# A minibinder against a Streptomycetaceae DUF3263 protein

The site on this DUF3263 domain-containing protein from Streptomycetaceae poses a problem of mixed chemistry. Its largely helical surface sets prolines, leucines and a phenylalanine among arginines, glutamates and amides, so a binder has to cover nonpolar patches without stranding the polar groups beside them. All structures and binding changes here are a computational model's predictions, not observations.

Target sequence: MSDERPRSGSDENPLSGAAASAAGAGGEPGGAEPGSGSGRELSERDRAVLDIAGRTWTGPGPRERAIRERLDLSPTAYFQLLNALIDDPRALRHAPVTVNRLRAERDRQRAAR

Starting binder, 79 residues: MTEEQKQRVLDFLAQFIYSPNKEELESYTITINGKTFSYKDLSELISEFNDAFLSGSPSELEEVADKLFEKIEKLEEEQ

Computed backbone of the complex, before any changes:
């Protein structure tokens, strides 16, 4: 099936105007709490990223397998995601102990220069 | 080094960014072309790698990784 975008002004149903046009243009001007599309809860993947980071592993091997099997990520990609995620306030609310520990570890590495 | 070997090195090093336990690092090695390299062999480059990784800059990370790969290849040729 071709993946083409027809651009015709066919307007059969002006009344149905149920243009599910995404109003979620990002940006949260109002602070409306449940937010449509952004600022909601973390995705299931992001929660799993934090769950893996908060666990005690017997070594990096078992952790790497969990990352690959549960998330379908390489270790490099996983830790890049984790690095960005721990600065997200939603991550701090979801896993405060894990996020605070990881931030402290990052700060120690930077201070050791 | 092959591209697969390079990726294995990157994946190996990435696992220590948030867990720099010195005892764990001393026990960890990577083997490439039959030669084994320890944390001590690569320690200065590991520090640069961590800094580049945490910066989020793909170009900085690539530059440090290239230096790391060159050091590994040189160590393979030397005794």
């Amino acid at each position: 099936m071709s993946d083409e975008r027809p651009r015709s002004g066919s307007d059969e149903n002006p009344l149905s105007g149920a243009a599910a046009s995404a109003a979620g243009a990002g940006g949260e001007p109002g602070g409306a709490e449940p937010g449509s599309g952004s600022g909601r809860e973390l995705s299931e993947r992001d929660r799993a990223v934090l769950d893996i980071a908060g666990r005690t592993w017997t070594g990096p091997g078992p952790r790497e397998r969990a990352i690959r099997e549960r998330l379908d990520l390489s270790p490099t990609a996983y830790f890049q995601l984790l690095n960005a995620l721990i600065d997200d306030p939603r991550a701090l609310r979801h896993a405060p102990v894990t996020v605070n520990r990881l931030r402290a570890e990052r700060d120690r590495q930077r201070a050791a220069r | 080094m092959t591209e697969e070997q390079k990726q294995r090195v990157l994946d190996f090093l990435a696992q220590f960014i948030y867990s720099p336990n010195k005892e764990e690092l001393e026990s960890y090695t990577i083997t490439i072309n039959g030669k084994t390299f320890s944390y001590k062999d690569l320690s200065e480059l590991i520090s640069e790698f961590n800094d580049a990784f945490l910066s989020g800059s793909p170009s900085e990370l690539e530059e440090v990784a290239d230096k790391l790969f060159e050091k590994i290849e040189k160590l393979e040729e030397e005794q």

Each mutant is compared with the parent sequence, meaning the best design up to that point.

## Helix 1 and the binder's loops

The first mutant changes S to Q at position 19, a loop site where serine only grazes the target's R63, E105 and Q109. Relative to the parent sequence, the predicted interaction is weaker. Glutamine brushes the same residues and P60, the pose shifts, and the binder's I17 loses its backbone hydrogen bond to target Q109. The longer side chain seems to disturb the fit without finding a firm partner.

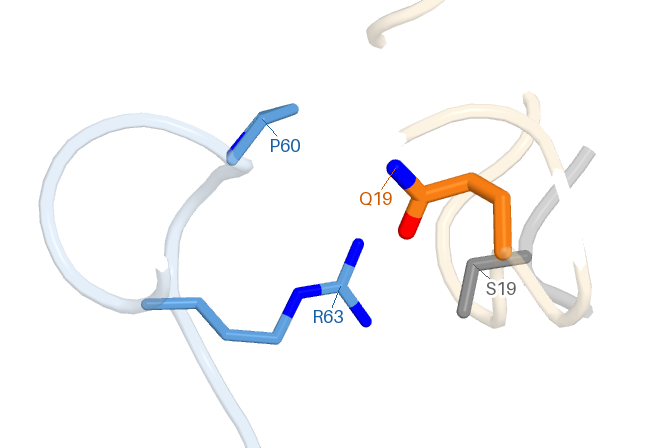
S to Q at position 19 near target P60 and R63, with the old binder laid onto the new pose; the old side chain is gray, the new one orange and target residues blue. The close-ups each come from a single predicted structure, whose polar contacts are dashed; the text counts only contacts that most of the models share.

Next is D to V at position 11, in helix 1. The aspartate packs against target P75 and hydrogen-bonds to both the side chain and backbone of T76. The predicted effect on binding is a reduction, and the model cannot place the mutant with confidence. Valine has no side-chain acceptors, which probably leaves this end of the target helix without its polar partner.

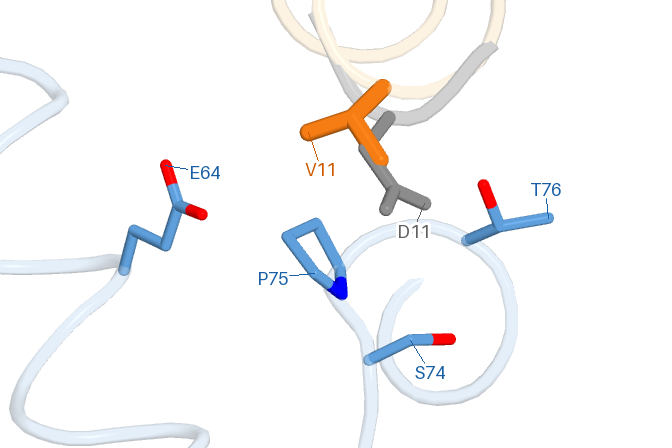
D to V at position 11, laid onto the earlier pose, with target E64, S74, P75 and T76.

The binder's loop residue Y28 rests on target P60. If Y to M at position 28 is made, the binder is expected to bind worse. Methionine still reaches P60, and the binder's F53 gains a backbone hydrogen bond to N83, so the contacts do not explain the loss. A flat ring may simply suit proline better than a flexible chain does.

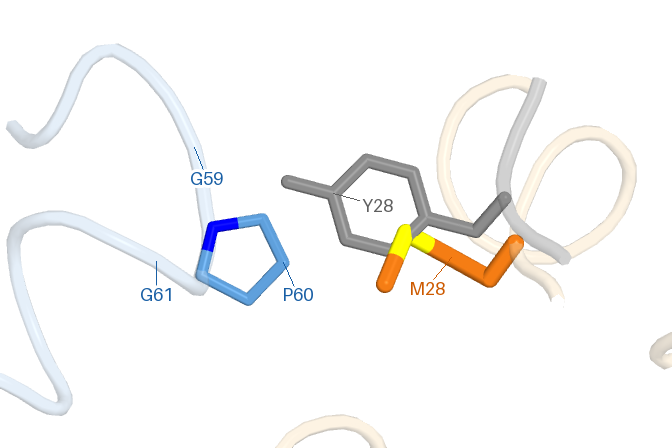
Y to M at position 28, with target G59, P60 and G61.

Back in helix 1, Q7 makes only glancing contact with target T76. Adding Q to L at position 7 should make binding weaker, according to the model. Leucine holds no steady target contact, although the binder's F53 picks up packing on N83. This rim position may prefer a side chain that can face water or a threonine hydroxyl.

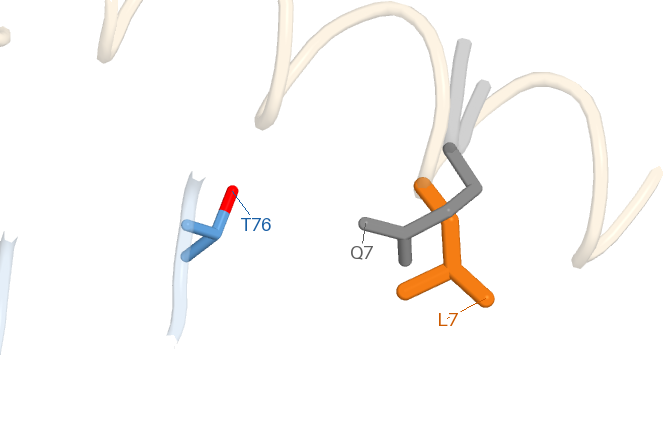
Q to L at position 7, with target T76.

## Around the target's F79 and N83

Now take Y to F at position 18. This loop tyrosine lies against the target's F79, L82, N83, I86, L102 and R106, and hydrogen-bonds to N83. Here predicted binding goes up sharply, and the mutant becomes the parent sequence. Phenylalanine keeps that packing except for R106 and adds E105. Its side chain cannot bond to N83, which now pairs with the backbone of the binder's L54. I infer that the hydroxyl costs more to bury in this mostly nonpolar pocket than its hydrogen bond repays.

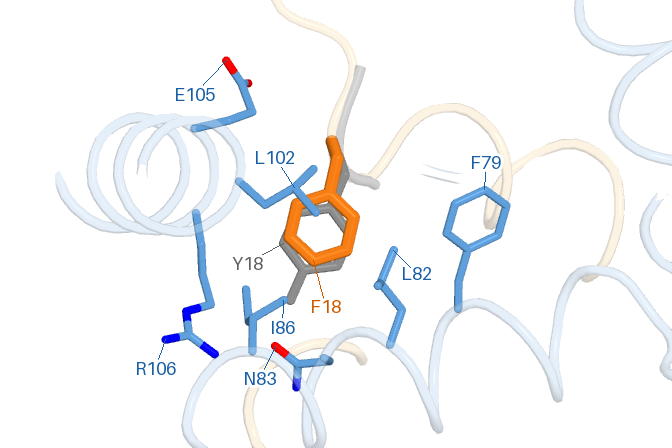
Y to F at position 18, with target F79, L82, N83, I86, L102, E105 and R106.

In helix 3, the binder's F53 packs on target F79 and Q80. Changing F to M at position 53 pushes predicted binding far downward. Methionine keeps Q80 and reaches T76 but leaves F79, which suggests that contact between the aromatic rings is hard to replace.

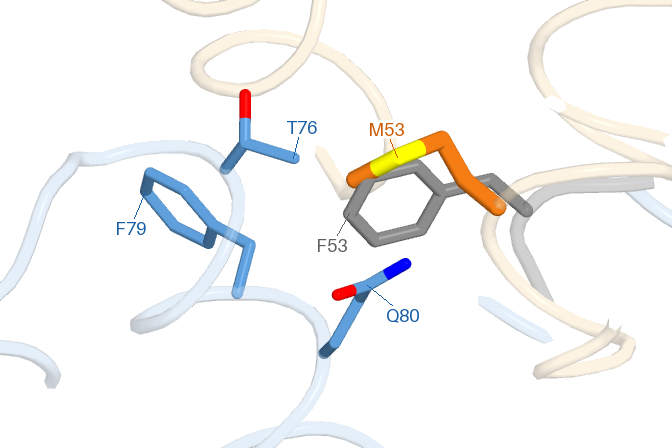
F to M at position 53, with target T76, F79 and Q80.

Next door we have L to F at position 54. The leucine packs on target R106, and its backbone hydrogen-bonds to N83 and R110. Relative to the parent sequence, the modelled interaction is much weaker. Phenylalanine packs on N83 and R106, but those backbone bonds disappear, and the binder's Q15 comes off P75 and F79. Despite new packing elsewhere, the ring appears too bulky to let the helix sit as before.

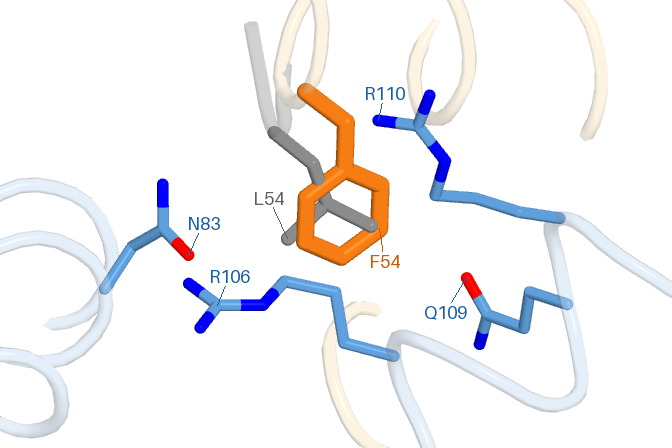
L to F at position 54, with target N83, R106, Q109 and R110.

The following mutant has A to F at position 14, where the helix 1 alanine tucks against target T76. The computed effect is a large reduction in binding. The ring touches T76, F79 and Q80, but the pose shifts, and the binder's L10 and Q15 lose their backbone hydrogen bonds to T76 and R63, respectively. Alanine's small size probably allows the close approach those bonds need.

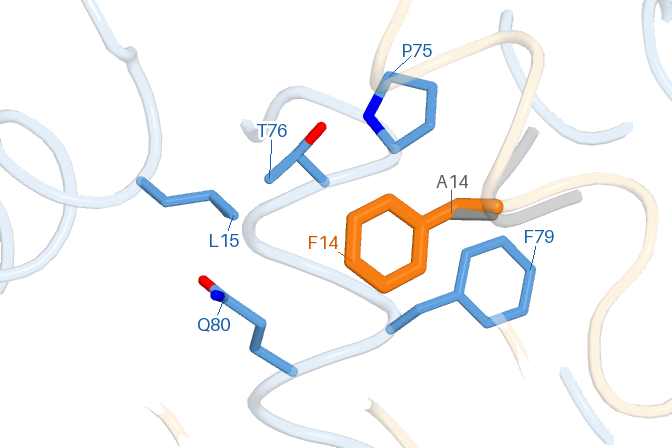
A to F at position 14, with the old binder laid onto the new pose and target L15, P75, T76, F79 and Q80.

## The polar borders near T76 and R63

We return to the loop for S to M at position 19, where serine now skims target E105 and Q109. With this mutation, the binder is predicted to bind worse. Methionine merely grazes E105. As with glutamine, a longer neutral side chain seems to gain nothing in these charged surroundings.

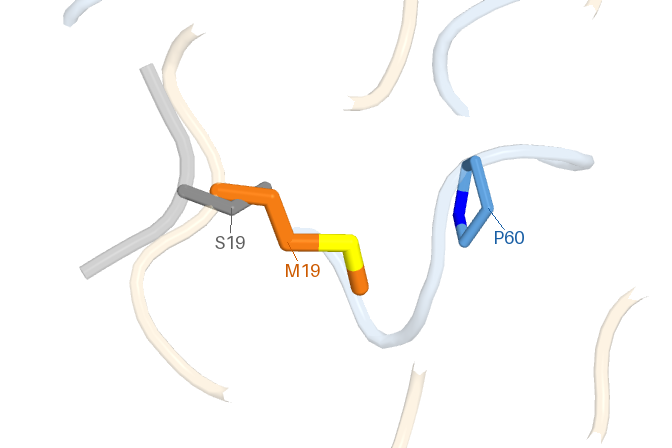
S to M at position 19, with target P60.

Then comes D to K at position 11, replacing the aspartate that packs on target P75 and forms a hydrogen-bond network with T76. Adding this mutation is expected to make binding far weaker, and no reliable pose emerges. Lysine, like valine, cannot accept side-chain hydrogen bonds. It also brings positive charge to the start of a target helix, where exposed backbone NH groups generally favor an acid.

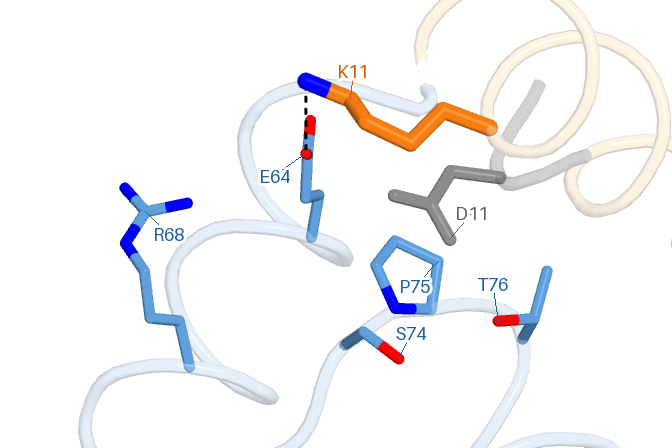
D to K at position 11, with target E64, R68, S74, P75 and T76.

Another mutant puts S to E at position 19, again replacing a serine that scarcely meets target E105 and Q109. Predicted binding goes up, and this becomes the parent sequence, carrying both F18 and E19. Glutamate forms a salt bridge with target R63. Since glutamine and methionine have similar reach and both fare worse than serine, the negative charge is the likely source of the gain.

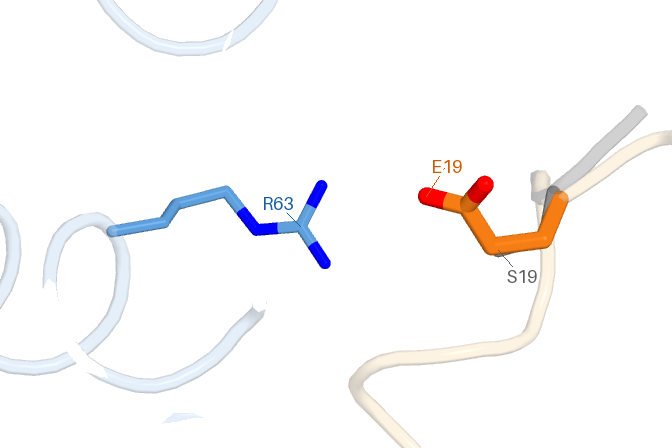
S to E at position 19, with target R63.

In helix 1, L10 hydrogen-bonds to target T76 through its backbone. Changing L to Q at position 10 pushes computed binding steeply downward. That bond survives, while the binder's F16 leaves P60, its L25 moves onto P60 and its P20 meets E105. The local contacts offer no explanation; perhaps leucine supports the binder's own packing and so positions the helix.

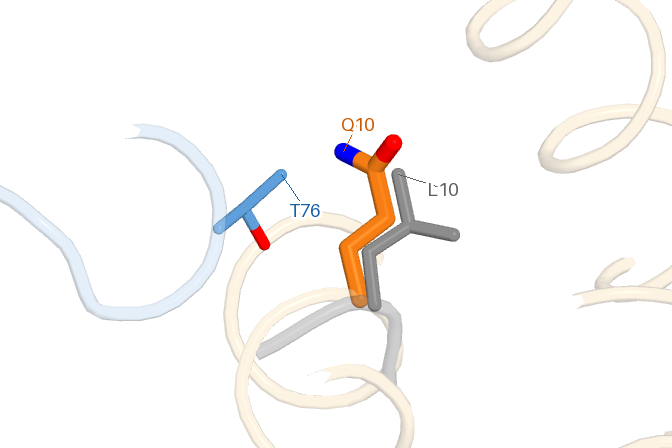
L to Q at position 10, with target T76.

## Positions away from the main site

Consider I to L at position 30, a strand residue with no steady target contact. Relative to the parent sequence, the predicted interaction is weaker. Leucine makes no lasting contact either, yet the binder's Q15 loses its hydrogen bond to E64 and its packing on P75, and F16 leaves P60. The effect is presumably indirect, since strands tend to favor β-branched residues such as isoleucine.

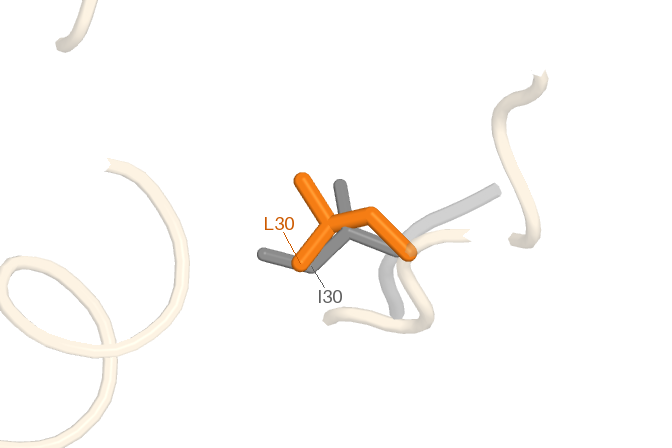
I to L at position 30, with no target residue close enough to draw.

Near the start of helix 1 is E to K at position 3, where glutamate likewise has no stable target partner. The predicted effect on binding is roughly neutral, and the parent sequence stays. The binder's K3 and K6 pack on target P14, and its E62 and D66 hydrogen-bond to N13. These contacts lie in the target's probably flexible N-terminal stretch, which may be why they count for little.

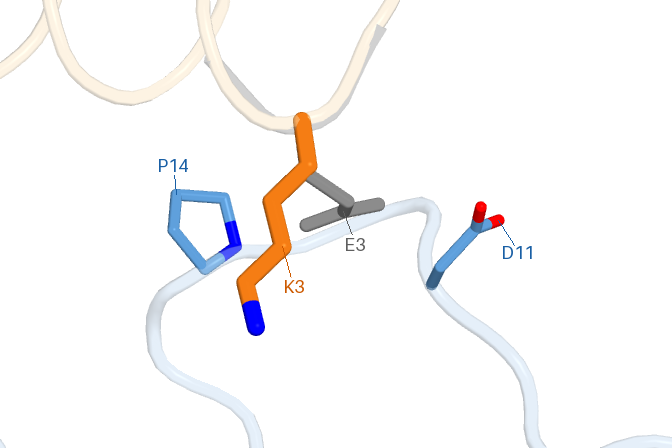
E to K at position 3, with the old binder laid onto the new pose and the target's D11 and P14.

## Where helix 1 meets the loop

The binder's I17 hydrogen-bonds through its backbone to target Q109. If I to Q at position 17 is made, the binder is predicted to bind far worse. Glutamine packs on F79, but the Q109 bond goes, as do the binder's N50 bond to Q109 and its F16 packing on P60. Isoleucine's nonpolar side chain may hold the end of the helix in the shape these contacts require.

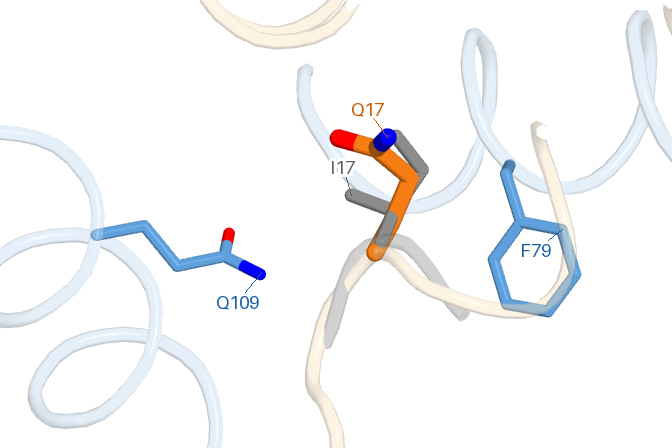
I to Q at position 17, with the old binder laid onto the new pose and target F79 and Q109.

Beside it we have F to K at position 18, replacing the ring that nestles among target F79, L82, N83, I86 and L102. Adding this mutation should make binding much weaker in the model. Lysine forms a salt bridge with E105 and a backbone hydrogen bond to R63, but retains only L102 of the original packing. The pose shifts, and the binder's I17 and N50 both lose Q109. A salt bridge apparently cannot compensate for vacating the pocket.

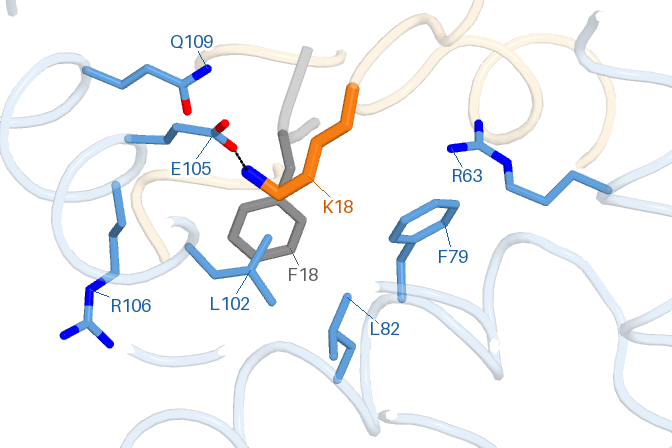
F to K at position 18, with target R63, F79, L82, L102, E105, R106 and Q109.

## What this target wants

The best design carries Y to F at position 18 and S to E at position 19. It is predicted to bind far better than the starting binder, with a confidently modelled interface.

Final sequence: MTEEQKQRVLDFLAQFIFEPNKEELESYTITINGKTFSYKDLSELISEFNDAFLSGSPSELEEVADKLFEKIEKLEEEQ

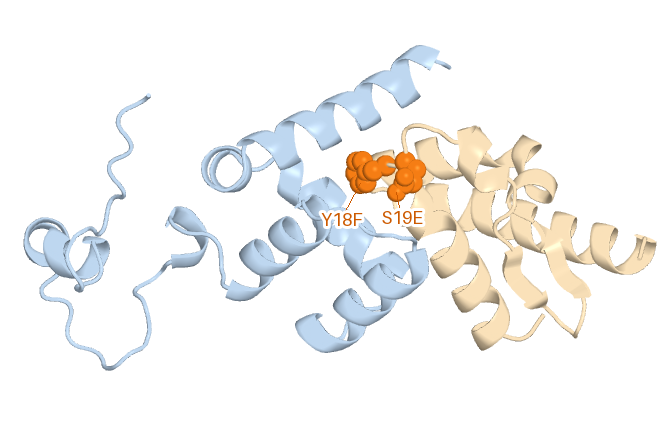
The final complex, with the target pale blue, the binder pale orange and the side chains that differ from the start as orange spheres.

The predictions favor a nonpolar aromatic center with well-matched polar edges. Binder position 18 prefers phenylalanine in the pocket lined by target F79, L82, I86 and L102, while the binder's F53 covers F79 and Y28 rests on P60. At the edges, aspartate at position 11 engages target T76, glutamine at 7 also bonds to T76, and glutamate at 19 pairs with R63. The binder's Q15, N50 and D51 add polar contacts to E64, Q109 and R113, respectively, though no mutant tests them.

Close fit favors alanine at binder position 14 and leucine at 54, and L10, I17 and I30 are best kept, probably for structural support. The model argues against bulky rings at 14 and 54, methionine in place of the rings at 28 and 53, long neutral side chains at 19, losing the acid at 11, and a hydroxyl or positive charge at 18.